Engineer: The target is the Big-1 domain of intimin from Escherichia coli O157:H7.

Target sequence: ITEIKADKTTAVANGKDAIKYTVKVMKNGQPVNNQSVTFSTNFGMFNGKSQTQATTGNDGRATITLTSSSAGKATVSATVSDGAEVKATEVTFF

Starting binder: SEKMDILSQLLDIAQQLEAAGNSKEVKKHKALVIKYALDFSKGKISVKKMYKFIKKMRKFLKKLN

Predicted complex (target, then binder):
Amino acid sequence: ITEIKADKTTAVANGKDAIKYTVKVMKNGQPVNNQSVTFSTNFGMFNGKSQTQATTGNDGRATITLTSSSAGKATVSATVSDGAEVKATEVTFF
Amino acid sequence: SEKMDILSQLLDIAQQLEAAGNSKEVKKHKALVIKYALDFSKGKISVKKMYKFIKKMRKFLKKLN
């Protein structure tokens, strides 16, 4: 029911250049407010963690940022309690 | 430093390729830039070879205009 978008597909692997991910949660054509979204990554960190949660606002959107100190490719995924996992496009840190 | 200059130029080239559309040749060159950037970051490619590669990629970008 959701989409997940990255604001860019490349970033510098300096631990500071962040890729911003936005998820949108919709139910019955309506944005879902105050929904906890769990973000996971196979590479890089959300403030030092490989998994974090963010809560949707009135527009049904939640955002997080991913950084990396090492060069490599990352795929971020998002899930809500009863929903299937949604994967974002692969991004590269170099 | 030379490393930071090379990575900055590779990022610039990747961004220009992203803006140039989705033709097969553009996608091929974007993938190549990503591969070389990762290999260079891991110490697998010399500075001299990277500058030669950057020159080739900038020639390709010039042809798109």
């Amino acid at each position: 029911i959701t989409e997940i978008k990255a604001d860019k597909t490349t970033a510098v692997a300096n631990g500071k250049d962040a890729i911003k991910y936005t998820v949108k949660v919709m139910k019955n054509g309506q944005p879902v407010n105050n929904q906890s979204v769990t973000f996971s990554t196979n590479f890089g960190m959300f403030n030092g963690k490989s998994q974090t949660q963010a809560t949707t606002g009135n527009d049904g959107r939640a955002t997080i940022t991913l950084t990396s100190s090492s060069a490599g490719k990352a795929t971020v995924s998002a899930t809500v309690s009863d929903g299937a996992e949604v994967k974002a496009t692969e991004v590269t840190f170099f | 430093s030379e490393k930071m200059d090379i990575l900055s130029q590779l990022l610039d080239i990747a961004q220009q390729l992203e803006a140039a559309g989705n033709s097969k040749e553009v996608k091929k060159h974007k993938a190549l830039v990503i591969k070389y950037a990762l290999d260079f970051s891991k110490g697998k490619i010399s500075v001299k070879k990277m500058y030669k590669f950057i020159k080739k990629m900038r020639k390709f970008l010039k042809k798109l205009n």

Analyst: All structures and outcomes here are computed predictions, with no experimental measurement behind them.

Engineer: What does L11M/L38H/K42Q do to the starting binder?

Analyst: It is predicted to be deleterious. Helix 1 gains a flexible methionine, while helix 2 trades a leucine for a more polar histidine and loses a positive charge. Neither this variant nor the start can be placed reliably on the target, so contacts cannot explain the difference.

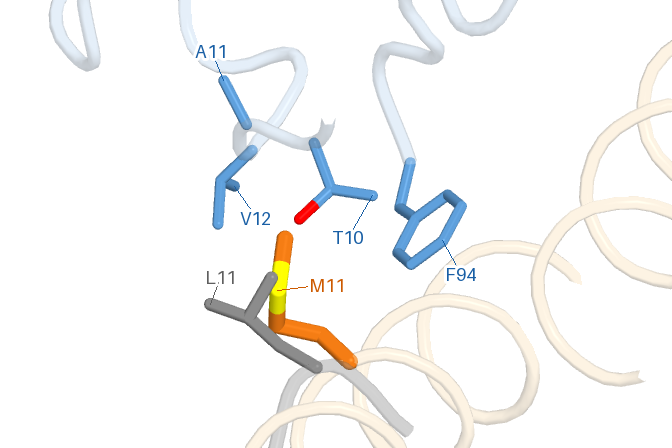
Binder mutation L11M is shown with target T10, A11, V12 and F94, with the old side chain gray, the new one orange and target residues blue. Here and below, any dashes link polar atoms that lie close in one sampled model; a bond that most other predictions lack is treated as absent in the text.

Engineer: How about V26I/A31S, both in helix 2?

Analyst: That pair is predicted to be neutral. It adds only a methyl group and a hydroxyl, and the binder's position remains uncertain. The start stays the running best.

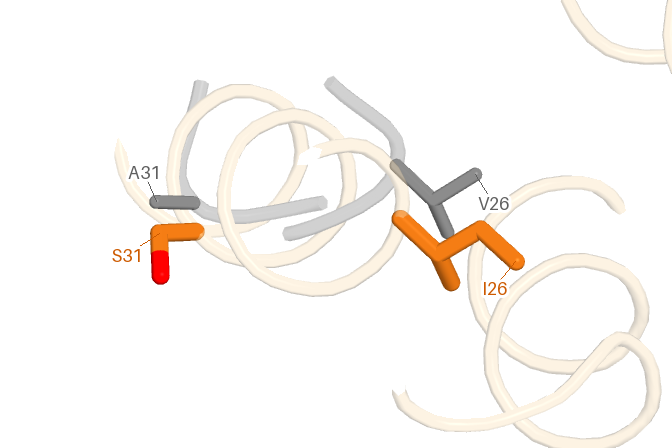
Binder mutations V26I and A31S are shown, with no target residue near enough to draw.

Engineer: And L38V/S41I, further along that helix?

Analyst: It is predicted to be deleterious, though with some doubt. Both new side chains branch close to the backbone, which helices generally disfavor, but there is no dependable interface to compare before or after.

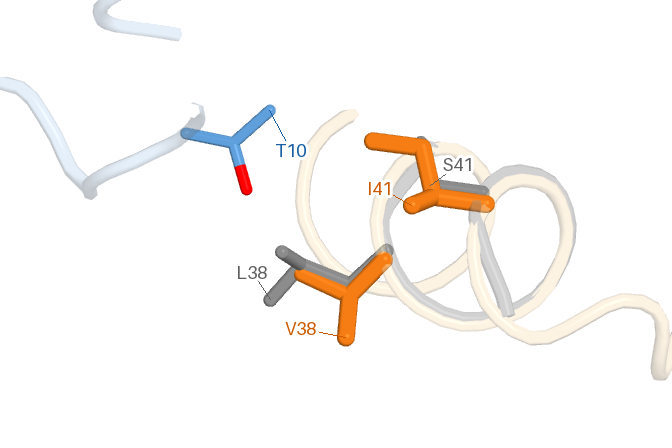
Binder mutations L38V and S41I appear with target T10, the old binder overlaid on the new pose.

Engineer: What happens with I34L/L38S?

Analyst: This variant is predicted to be deleterious. Binder position 34 stays hydrophobic, while position 38 becomes small and polar. With the placement still unresolved, no particular contact accounts for the result.

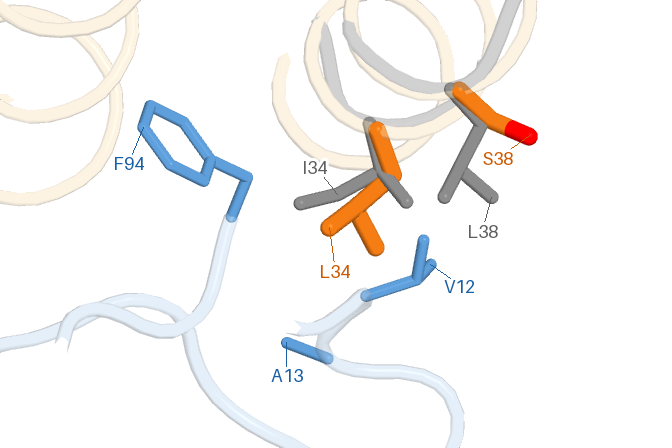
Binder mutations I34L and L38S appear with target V12, A13 and F94, the old binder overlaid on the new pose.

Engineer: What about S8A/A37G, with a mutation in each helix?

Analyst: It is predicted to be beneficial and becomes the running best. The binder now takes a defined position, in which its A8 makes no consistent contact and its G37 just grazes target F94. Glycine usually costs helix stability, so my inference is that removing the methyl group pays by making room for the target's aromatic ring. Alanine at position 8 could also steady helix 1, and the two effects cannot be separated.

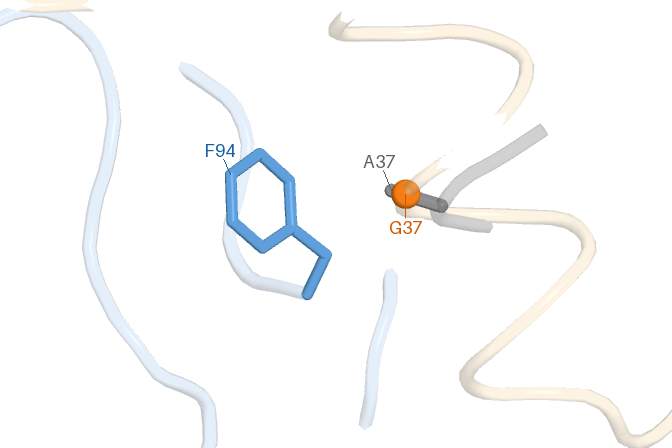
Binder mutation A37G is shown beside target F94.

Engineer: With S8A/A37G carried forward, what does L10I/G37Y do?

Analyst: The prediction is strongly deleterious. In the running best, binder L10 rests against target F94, with G37 at the fringe of that contact. The variant no longer has a reliable placement. Tyrosine may fill the space the ring needs, although isoleucine also changes the shape that helix 1 presents to it.

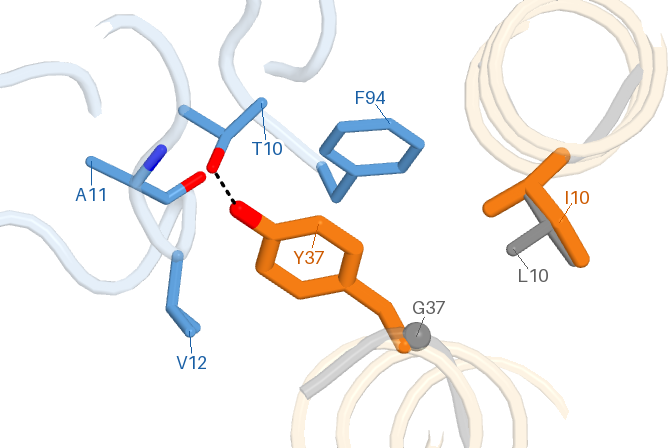
Binder mutations L10I and G37Y appear with target T10, A11, V12 and F94, the old binder overlaid on the new pose.

Engineer: How does L10W/A14T fare?

Analyst: It is predicted to be deleterious by a wide margin. Binder L10 lies against target F94 and binder A14 against target T10, but after the mutations the arrangement is uncertain. Tryptophan is much bulkier than leucine, and threonine adds a polar branch, so either could crowd this face of helix 1.

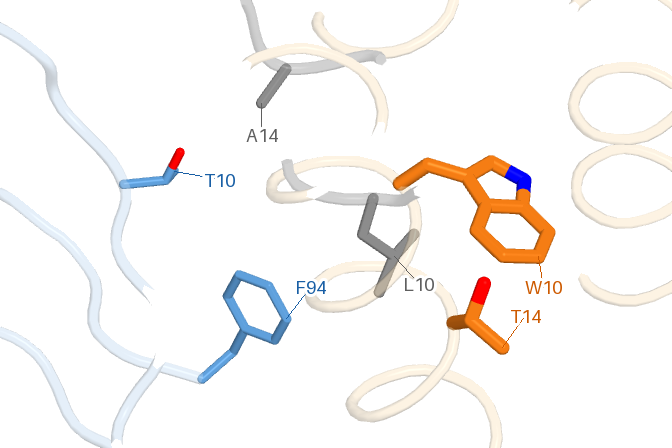
Binder mutations L10W and A14T are shown with target T10 and F94.

Engineer: And L10Y/A14T/S41F?

Analyst: That too is predicted to be strongly deleterious, leaving no clear binding mode. Binder L10 and S41 meet target F94 from different helices, and both become aromatic, while threonine again replaces the alanine against target T10. Aromatic rings can pair well, but they need space, which this site may lack.

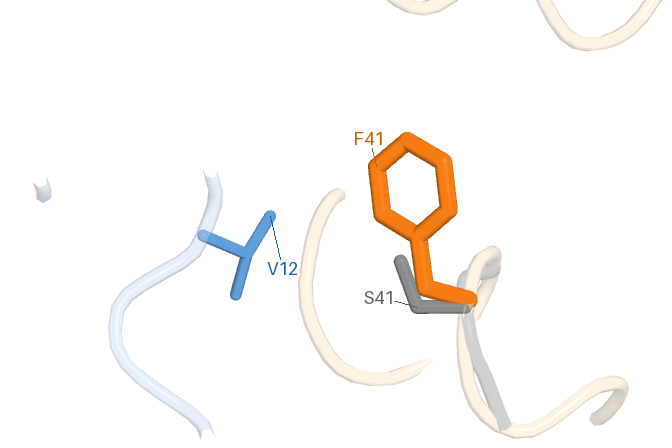
Binder mutation S41F appears with target V12, the old binder overlaid on the new pose.

Engineer: What comes of V33M/L38N?

Analyst: A large deleterious effect is predicted, and the defined pose disappears. Binder V33 has no consistent target contact beforehand, whereas L38 lies across target A71, G72, K73 and T92. Leucine can cover the nonpolar parts of those residues, a job that polar asparagine is poorly suited to. That is a plausible cause, though V33M may contribute.

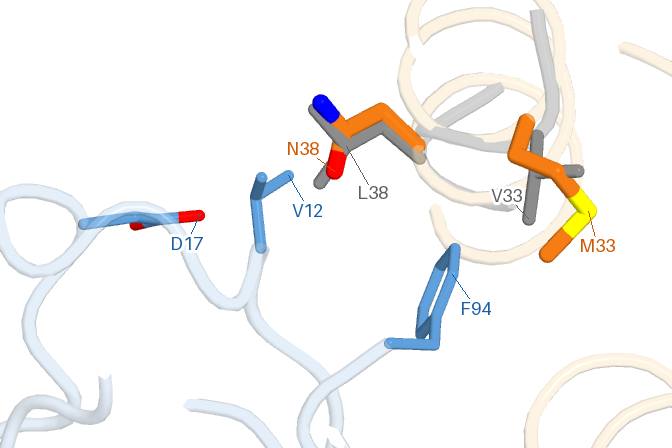
Binder mutations V33M and L38N appear with target V12, D17 and F94, the old binder overlaid on the new pose.

Engineer: What about L11A/I34V?

Analyst: This pair is predicted to be beneficial and joins the running best. Binder L11 presses against target T10 and A11, whereas the new alanine only brushes target T10, V12 and F94. Binder V34 keeps the contact that isoleucine makes with target T92.

Elsewhere, binder E18 now meets target T9 and hydrogen bonds to its backbone, while binder L38 loses touch with target G72 and K73. The smaller side chains may let the helices settle differently, bringing E18 within reach, but neither mutation can take the credit alone.

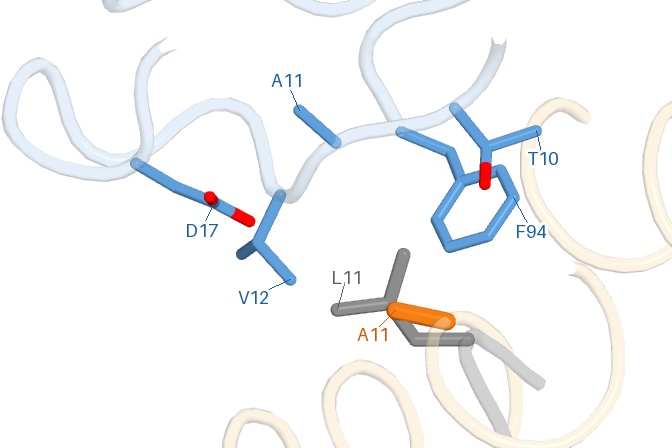
Binder mutation L11A is shown with target T10, A11, V12, D17 and F94.

Engineer: On that background, what does L10M/A31S do?

Analyst: It is predicted to be neutral, so it is not kept. Binder M10 takes over leucine's contact with target F94, and position 31 has no stable contact as either residue. Binder L38 regains target G72 and K73, and binder S41 sits more snugly against F94, yet the added contacts bring no clear advantage.

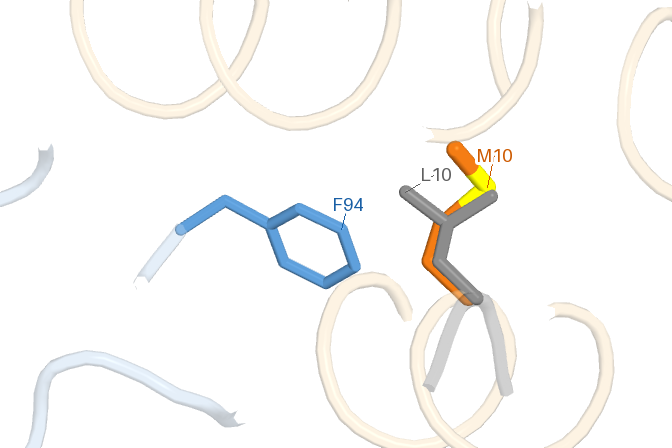
Binder mutation L10M is shown beside target F94.

Engineer: And A14M/A31S?

Analyst: The predicted effect is deleterious. Binder M14 touches target T10 just as alanine does, and S31 remains outside the interface, so the contacts offer no explanation. Since A31S also occurs in neutral variants, I suspect the longer side chain at position 14.

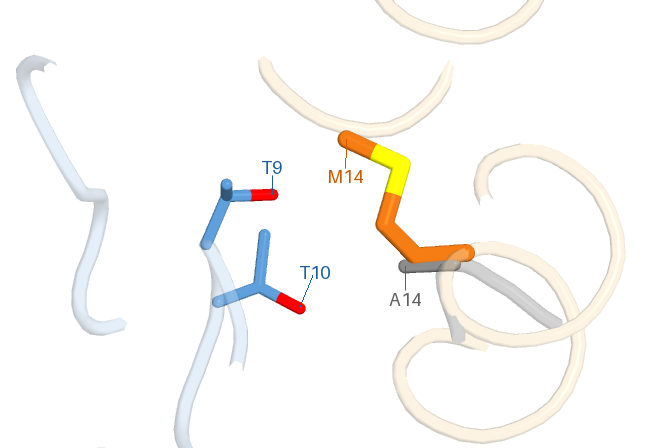
Binder mutation A14M is shown with target T9 and T10.

Engineer: How does A11F/V33W turn out?

Analyst: It is predicted to be severely deleterious. In the running best, binder A11 skims target T10, V12 and F94, and binder V33 now leans on F94. With large rings at both positions, the binder has no trustworthy placement, perhaps because they hold the helices away from the target.

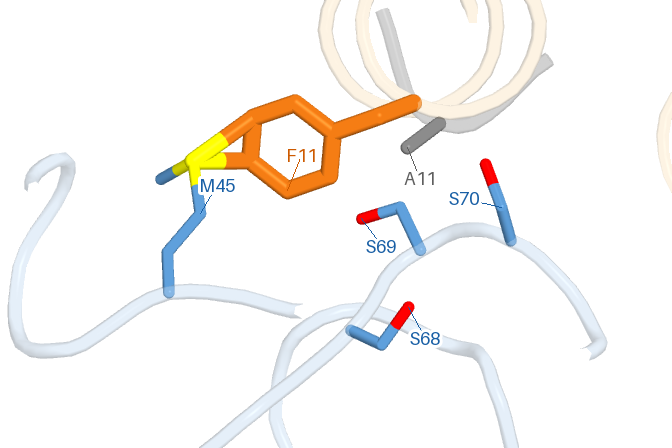
Binder mutation A11F appears with target M45, S68, S69 and S70, the old binder overlaid on the new pose.

Engineer: What does L10M/K30L/S41A give?

Analyst: It is predicted to be beneficial, and all three mutations enter the running best. Binder M10 preserves the contact with target F94, while position 30 has no lasting contact before or after. Binder S41 only lightly touches target A71 and F94, but A41 fits against F94, and binder Q15 gains a hydrogen bond to the backbone of target T10.

Alanine plausibly suits both the helix and the nonpolar ring better than serine does. Still, K30L could act through the binder's own fold, and no variant isolates either change.

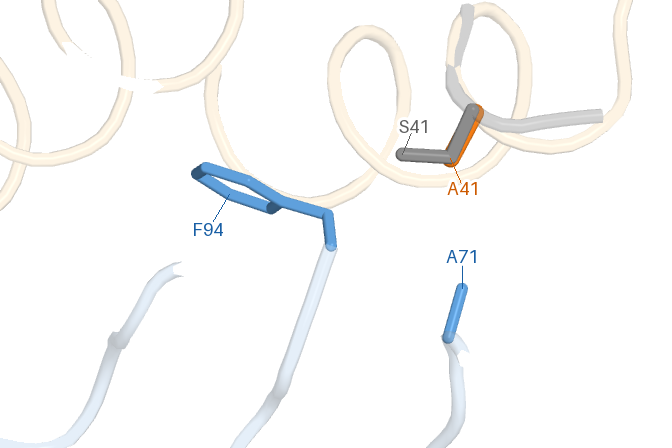
Binder mutation S41A is shown with target A71 and F94.

Engineer: What about E18L/G37A?

Analyst: The pair is predicted to be strongly deleterious, and the placement becomes unreliable. Binder E18 lies against target K8 and T9 and hydrogen bonds to both the backbone and side chain of T9, which leucine's side chain cannot do. G37A also restores a methyl group beside target F94. Either change, or both, could be responsible.

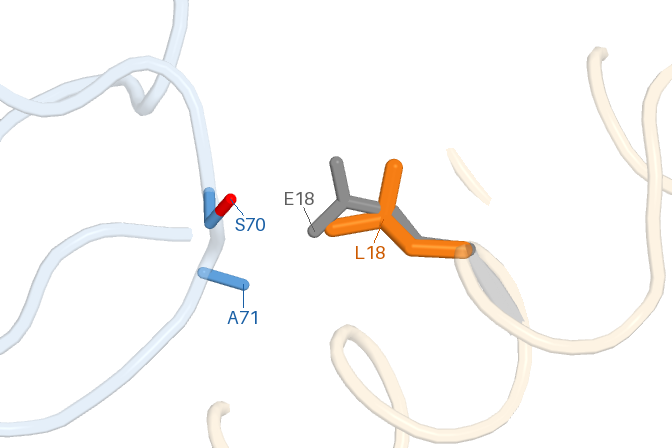
Binder mutation E18L appears with target S70 and A71, the old binder overlaid on the new pose.

Engineer: Which design is best overall?

Analyst: The one carrying S8A/L10M/L11A/K30L/I34V/A37G/S41A. It is predicted to be far better than the start, with moderate confidence in its interface.

Final binder: SEKMDILAQMADIAQQLEAAGNSKEVKKHLALVVKYGLDFAKGKISVKKMYKFIKKMRKFLKKLN

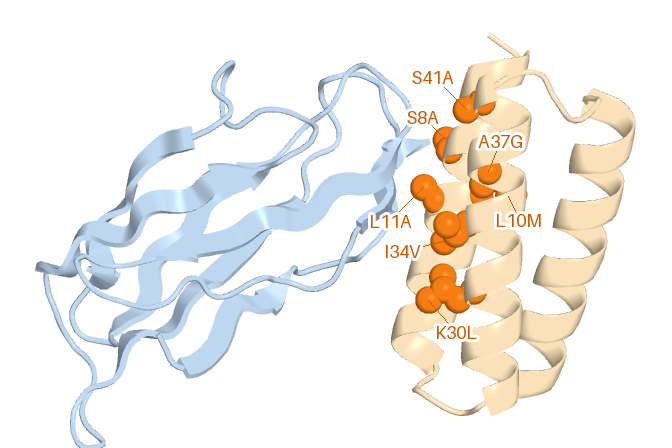
The final complex shows the target in pale blue and the binder in pale orange, with side chains that differ from the start as orange spheres.

Engineer: What does this target want from a binder?

Analyst: The predictions favor a nonpolar hollow for target F94, lined by binder L7, M10, A11 and A41, with glycine at 37 apparently leaving room. Leucine or methionine serves at position 10. On helix 2, they favor aliphatic side chains, with V34 against target T92 and L38 across target A71, G72, K73 and T92. On helix 1, they favor a small A14 against target T10, with polar Q15 and E18 hydrogen bonding to the target backbone at T10 and T9, respectively.

They argue against aromatic residues around target F94, side chains larger than alanine at binder positions 11 and 14, and replacing binder E18, G37 or L38. Because every variant combines mutations, these preferences are inferences from the overall pattern.